Target, a bacterial GCN5-related N-acetyltransferase: MDTDFINLTPENLSGEHLCCIIRSKKIHPGIEAKRQWLASRLTEGHVFRKLNAKATVFIEYAPLETAWVPIIGDNYYYVYCLWVLGDYKGKGYAKSLMEYCLADAKAKGKSGVCMLGAQKQKAWLSDQSFAKKFGFEVVDTTDTGYELLALSFDGTKPQFSPSVKNQALRAKG

Starting design, a 74-residue minibinder: SKNFTPEETKKIIKRRKERIKLVKEYLDLVIFILDEVNKESKDQKKESLDYIIKILNQVNFQMLYTKEVINELQ

The predicted pose of the binder on its target:
Amino acid sequence: MDTDFINLTPENLSGEHLCCIIRSKKIHPGIEAKRQWLASRLTEGHVFRKLNAKATVFIEYAPLETAWVPIIGDNYYYVYCLWVLGDYKGKGYAKSLMEYCLADAKAKGKSGVCMLGAQKQKAWLSDQSFAKKFGFEVVDTTDTGYELLALSFDGTKPQFSPSVKNQALRAKG
Amino acid sequence: SKNFTPEETKKIIKRRKERIKLVKEYLDLVIFILDEVNKESKDQKKESLDYIIKILNQVNFQMLYTKEVINELQ
């Protein structure tokens, strides 16, 4: 299981597939910009762990403090993406990637892991179901249908910044 | 507004610019996926469109935080 996955590192970043949609042979012009962005993030504790194959099977997460998202919380990992597409579904890959993230968070003494969900889409609902099996709970919501999912190791909770919770009120004011 | 030092302000601006550059690349990825979607099977098309929605949710989240950061710098 673990031998099927690799973490992106500064050393392998130039040669690795970055998990764009793979059904096209066209060169995606944004790939190199993403690669350059990752090079900077990997020095800040950013983790990109992928299947060792040309496939969209990966988890991407970072310390909340360097993720720069409108989430208030201390000592959390923020999960940007956990994706398993196509014929790779149903093979335990998503479970393995999440288990790695949770183990890493515990080893680093994190307070927990959080990620973004959405109430309105069936795809989002499936992600929420999967996360709940690991013990994630909805800890905050917005007027516009975002959910904050979190798994706390120490009883703390992250929350959305007020500005994203009340966008309609800010627009009127 | 927050009381940021000039050095803190420079770091915040630099970081926000890096995030906006990534947003530009995410929008390029959306265009790329849309260009390919007509060639895909029904099931592949659904996957691609779901992926676009998730990308756009991340873009929107970053735009909301950019507005928050700009407000805090005032």

The binder lay across the site with two helices. Helix 1 ran past the target's H28, W37, R41 and W68. Helix 2 reached from the target's R23, past W83 and W124, to a largely nonpolar patch around V69, P70, L116 and F160. All structures, and all judgments of whether a mutation strengthened, weakened or preserved binding, were computed rather than measured.

## Trial 1: S48->G

Per the model, S48->G probably impaired recognition of the target. In the starting design, S48 on helix 2 hydrogen-bonded to the target's R23. The variant could not be placed reliably, but glycine lacks the hydroxyl for that bond and may also have loosened the helix.

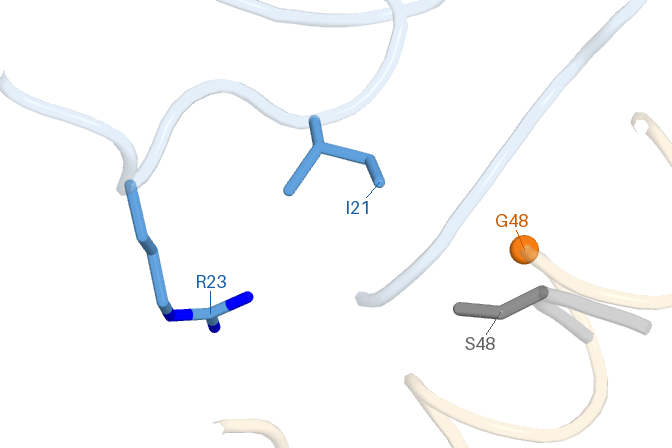
S48->G near target I21 and R23, with the old side chain in gray, the new residue in orange and target residues in blue. Each close-up shows one of several predicted models, with close polar atoms joined by dashes; the text follows the consensus of the predictions, so the two can differ.

## Trial 2: Y65->Q

With Y65->Q, predicted binding went down. Y65 on helix 2 had rested against the target's W68, V69 and P70. No dependable structure emerged for the variant, though glutamine may have offered too little nonpolar surface for that patch.

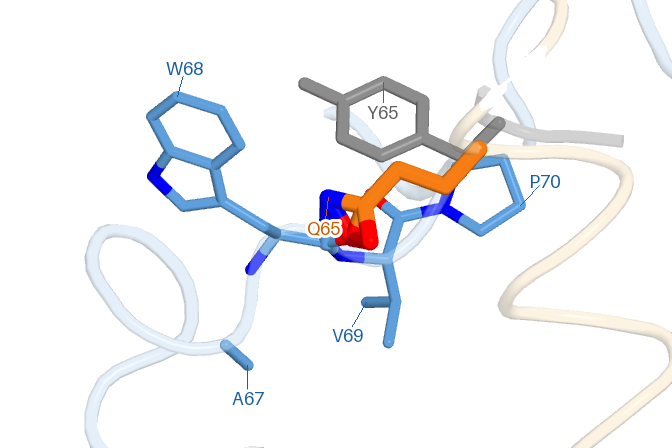
Y65->Q beside target W68, V69 and P70.

## Trial 3: E47->I

The binder was modified through E47->I, and its predicted affinity fell sharply. E47 on helix 2 had formed a salt bridge with the target's R23 and touched L85. The variant's binding geometry was uncertain, but removing a negative charge beside a basic part of the target was a plausible cause.

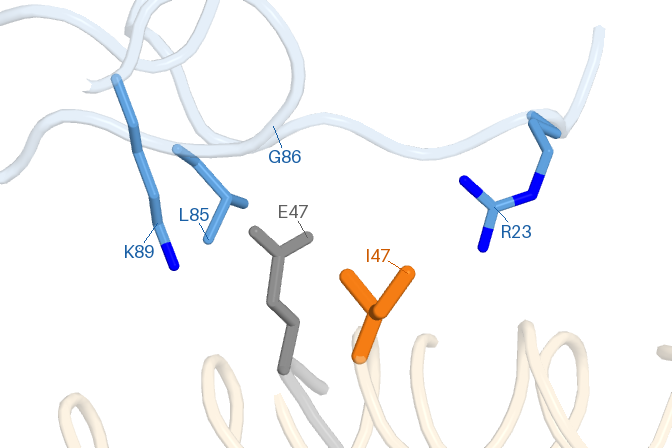
E47->I with target R23, L85, G86 and K89.

## Trial 4: E25->F

The likely effect of E25->F was that predicted binding got much stronger. On helix 1, the glutamate had touched the target's G30 and A33, whereas the phenylalanine lay against C20, H28, G30 and K34. A broad nonpolar ring probably covered this surface better than a carboxylate, which is costly to shield from water. This variant replaced the start as the best design so far.

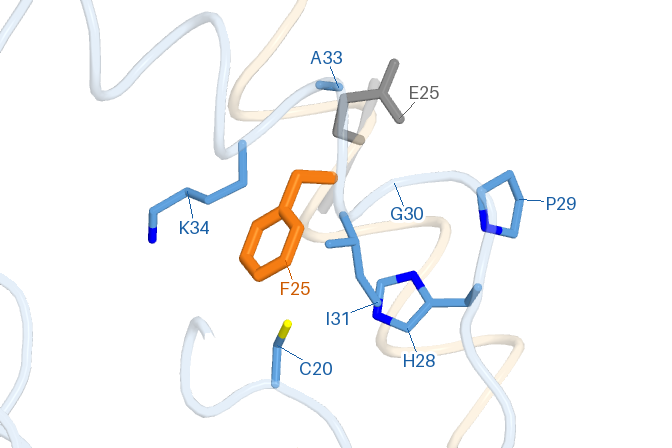
E25->F among target C20, H28, G30, A33 and K34.

## Trial 5: E40->I, Y51->F and Y65->K

Per the model, combining E40->I, Y51->F and Y65->K probably impaired recognition severely. In the binder's loop, I40 gave up the salt bridge to the target's R23 and only grazed I22. F51 stayed against the target's W83, and K65 kept the tyrosine's partners. The lost salt bridge was the clearest suspect, although this trial could not separate the mutations.

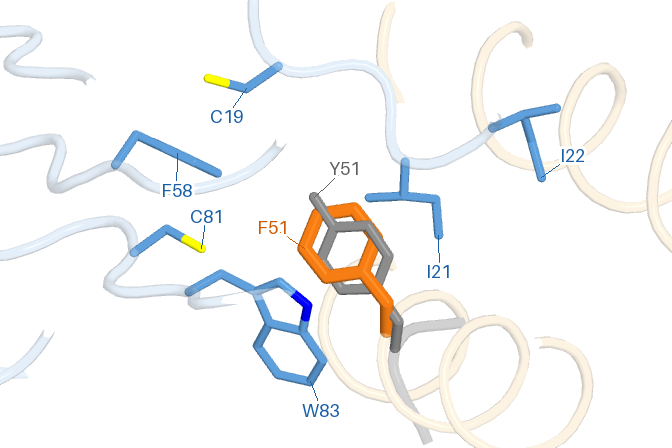
Y51->F near target I21, I22 and W83.

## Trial 6: R15->W

Computed binding went down steeply with R15->W. Despite lying near the target's positively charged R41, R15 on helix 1 had made a salt bridge with E44 and a hydrogen bond to the T66 backbone. Tryptophan engaged only the target's W68, including a hydrogen bond to its backbone, which apparently could not replace the arginine's polar links.

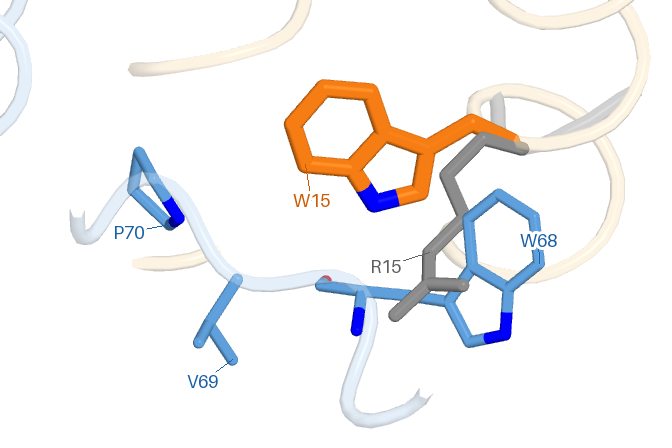
R15->W near target W68, V69 and P70, with the old binder laid onto the new pose.

## Trial 7: E47->D

After E47->D, the binder's predicted affinity held steady, and the mutation was not carried forward. The shorter aspartate no longer reached the target's R23 or L85, but kept the K89 salt bridge and G86 backbone hydrogen bond seen in the best design so far. Set beside the isoleucine result, this suggested that an acidic group mattered more than its reach.

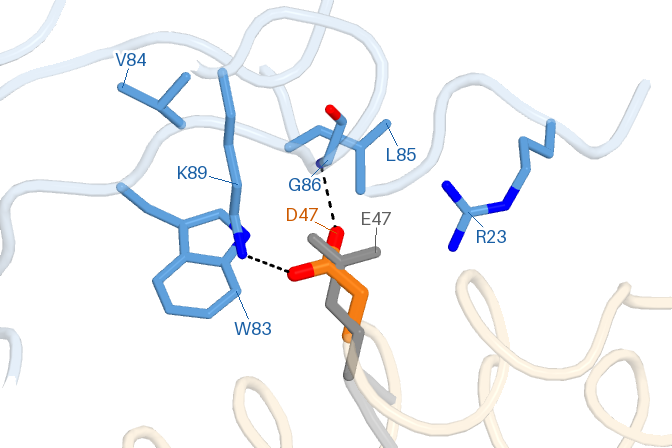
E47->D with target R23, L85, G86 and K89.

## Trial 8: F25->Y, Y51->V and F61->Y

The likely effect of F25->Y, Y51->V and F61->Y together was that modelled binding got weaker. Y25 traded the target's C20 for I31, and the smaller V51 still touched W83. On helix 2, Y61 lost the phenylalanine's contacts with the target's I71 and Y78. A hydroxyl may have suited that mostly nonpolar pocket poorly, but losing the ring at binder position 51 could also have contributed.

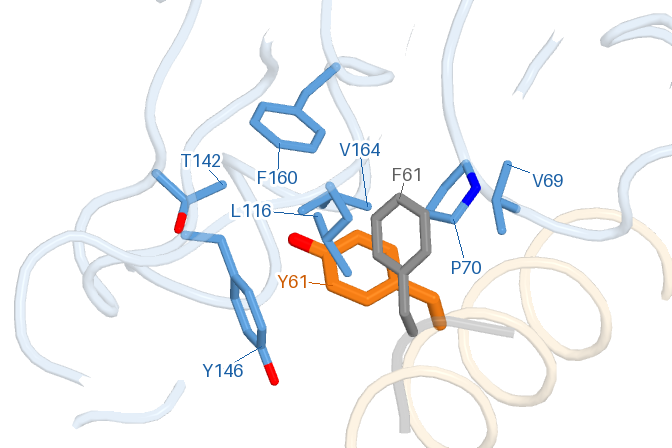
F61->Y among target V69, P70, L116, Y146 and F160.

## Trial 9: K11->F, E36->H and K54->M

Per the model, K11->F, E36->H and K54->M together probably impaired recognition greatly. On helix 1, F11 made fuller contact with the target's W68, while H36 lost a salt bridge to K26. On helix 2, M54 stayed against the target's W83 and W124 but lost the D127 salt bridge and a hydrogen bond to the A123 backbone. The added nonpolar contact seemingly failed to offset the polar losses, though no single mutation could be blamed.

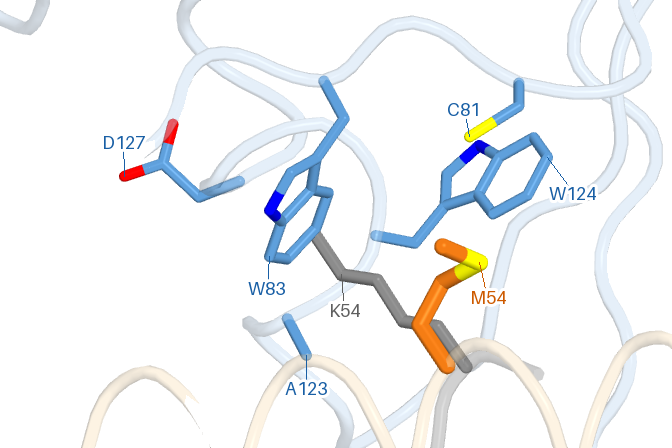
K54->M near target W83, A123, W124 and D127.

## Trial 10: Y65->K

With Y65->K alone, predicted binding stayed put, and tyrosine was retained. Lysine lay against the same target residues, W68, V69 and P70. Its long hydrocarbon stem may have stood in for the ring better than glutamine had in the starting design. This also made Y65->K an unlikely sole cause of the drop in trial 5.

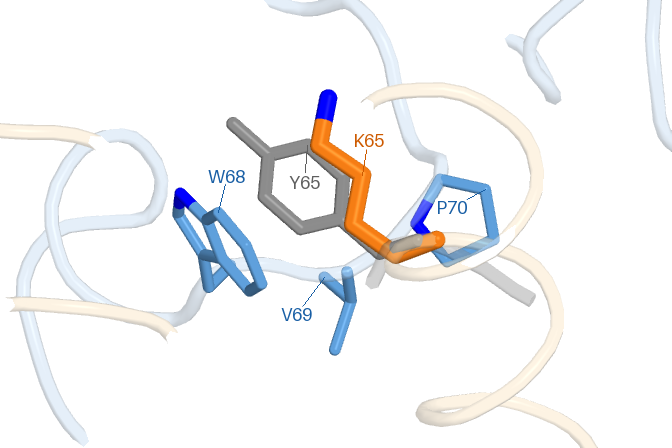
Y65->K beside target W68, V69 and P70.

## Trial 11: D50->L, Q58->N and F61->Q

Helix 2 was modified through D50->L, Q58->N and F61->Q, and modelled affinity fell a long way. L50 lost contact with the target's A123, and the shorter N58 lost hydrogen bonds to Y78 and the Y80 backbone. Q61 hydrogen-bonded to the target's Y78 and touched L116, but gave up the rest of the phenylalanine's pocket. Any of these losses could have contributed.

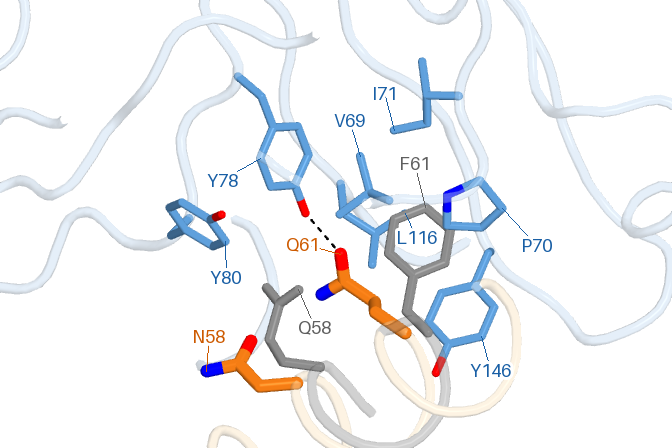
F61->Q and Q58->N with target V69, P70, Y78, Y80 and L116.

## Trial 12: E40->A

The likely effect of E40->A was that computed binding got much weaker. Alanine removed the binder loop's salt bridge to the target's R23 and found no lasting contact of its own. This isolated the value of the glutamate, and suggested that its loss could have accounted for much of the drop in trial 5.

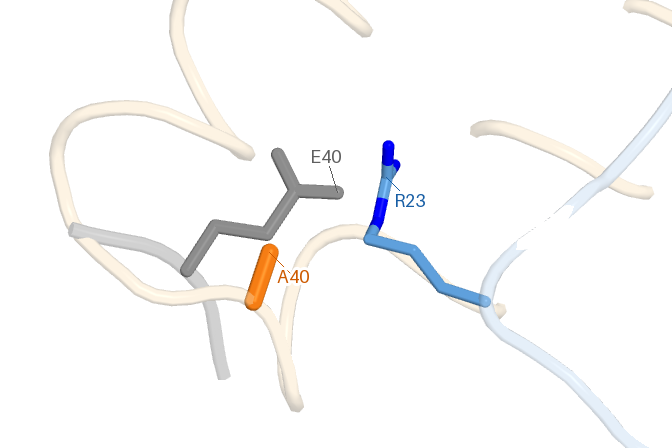
E40->A with target R23.

## Trial 13: R19->E, L64->H and K67->I

Per the model, R19->E, L64->H and K67->I together probably enhanced recognition. On helix 1, R19 had hydrogen-bonded to the backbone of the target's A67 and W68, whereas E19 bonded to the W68 side chain. On helix 2, H64 kept the target's V164 and added Q167, while position 67 made no persistent contact before or after.

The charge reversal may have suited the surroundings of the target's R41, but no mutation was tested alone. All three were carried forward in the best design so far.

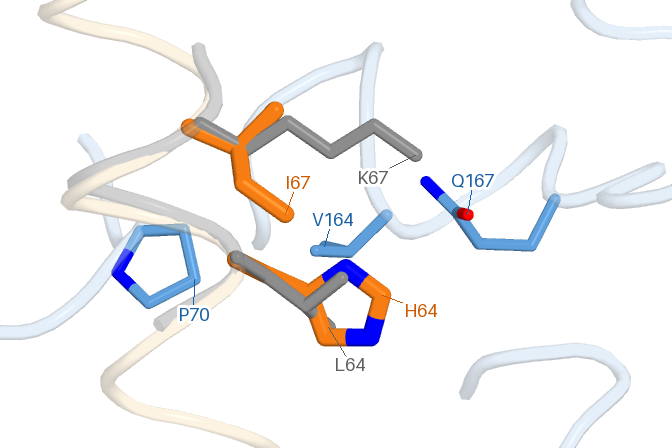
L64->H and K67->I with target P70, V164 and Q167.

## Trial 14: F25->Y

Expected binding stayed about level with F25->Y, and phenylalanine was kept. Both rings met the target's C20, H28, G30, I31 and K34, so the ring seemed to be what counted. Although the background had changed, this pointed toward binder positions 51 and 61 to explain trial 8.

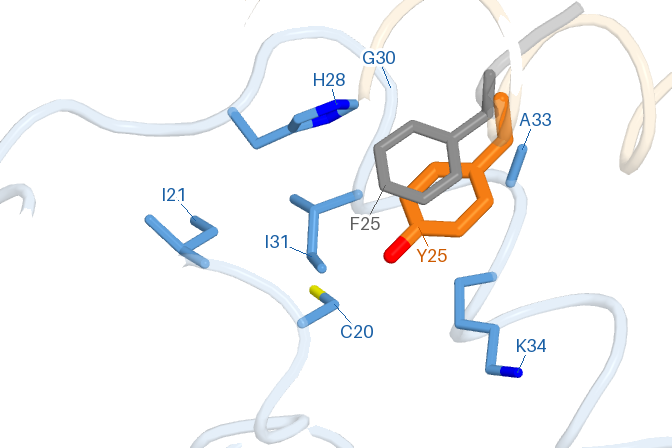
F25->Y among target C20, H28, G30, I31 and K34.

## Trial 15: R16->I

The binder was modified through R16->I, and its predicted affinity rose. In the best design so far, R16 on helix 1 had no stable partner, whereas isoleucine settled against the target's W68, probably a good match for a compact nonpolar side chain. Nearby, the binder's E19 gained a hydrogen bond to the target's W37, although R15 lost its salt bridge to E44. The mutation was carried forward.

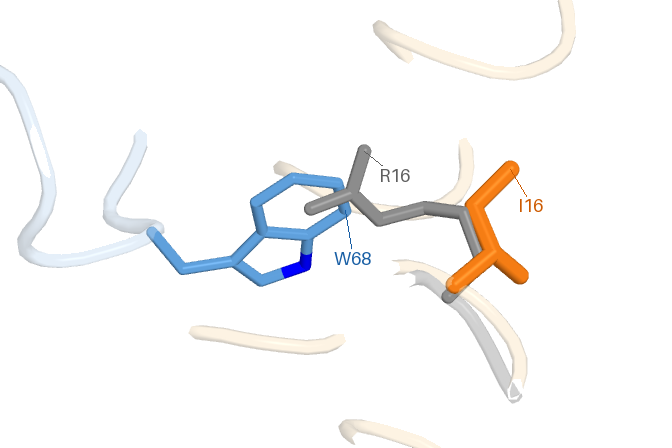
R16->I beside target W68.

## Trial 16: K54->V

The likely effect of K54->V was that predicted binding got neither stronger nor weaker, and lysine stayed. Valine kept the contacts with the target's W83 and W124 but lost the salt bridge to D127. That bridge therefore appeared dispensable here, making its loss a doubtful explanation for trial 9.

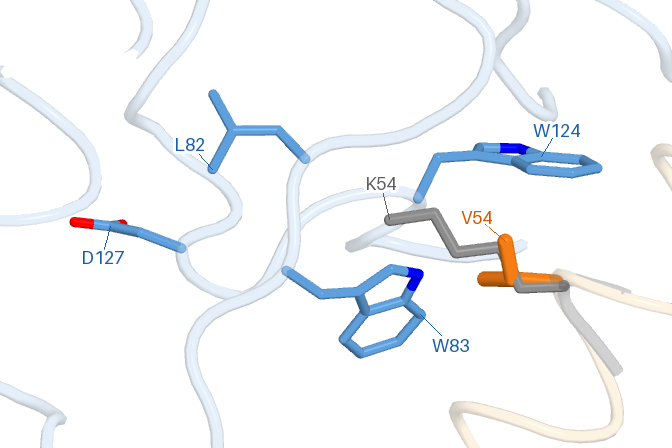
K54->V near target W83, W124 and D127.

## Trial 17: F32->D, V37->I and Y65->K

Per the model, F32->D, V37->I and Y65->K together probably left recognition intact, and none was adopted. On helix 1, D32 lost contact with the target's I21 and S24 but added a hydrogen bond to H28, perhaps in compensation. Binder position 37 had no lasting target contact in either form, and K65 again met the target's W68, V69 and P70.

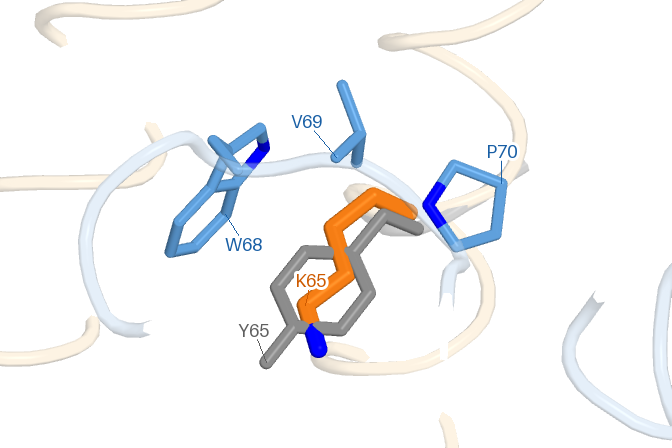
Y65->K with target W68, V69 and P70.

## The overall best design

The best design came from trial 15 and carried R16->I, R19->E, E25->F, L64->H and K67->I. It was predicted to bind far better than the start, with a confidently modelled interface.

Its sequence: SKNFTPEETKKIIKRIKEEIKLVKFYLDLVIFILDEVNKESKDQKKESLDYIIKILNQVNFQMHYTIEVINELQ

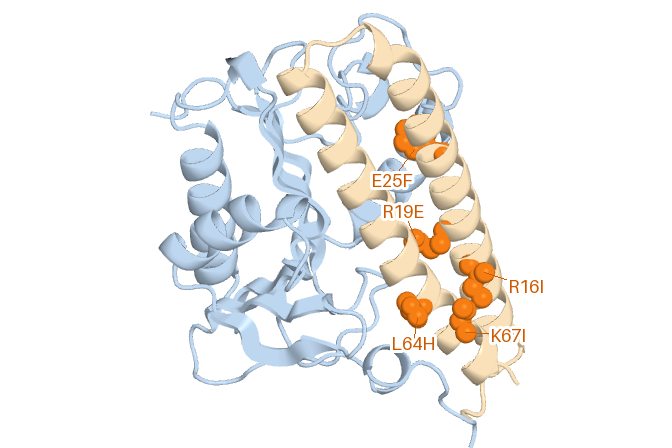
The whole final complex, with the target in pale blue, the binder in pale orange and side chains that differ from the start as orange spheres.

## What this target wants from a binder

The predictions favored an aromatic ring, F or Y, at binder position 25 against the target's C20, H28 and K34, and a nonpolar side chain such as isoleucine at 16 against W68. Near the target's R23 and K89, they favored glutamate at binder position 40, either acid at 47, and serine over glycine at 48. Arginine was strongly preferred to tryptophan at 15.

Support for the binder's E19, H64 and I67 came only from combined mutations, as did support for keeping Q58 for hydrogen bonding and F61 in the nonpolar pocket. Positions 54 and 65 were more tolerant, accepting K or V and Y or K respectively, all of which could lay hydrocarbon surface against the target's tryptophans.

The predictions argued against glutamine at 65 and, more strongly, against trading the acids at 40 and 47 for nonpolar side chains. They favored adding nonpolar surface where a charged residue had no partner, while keeping acids opposite the target's basic patch.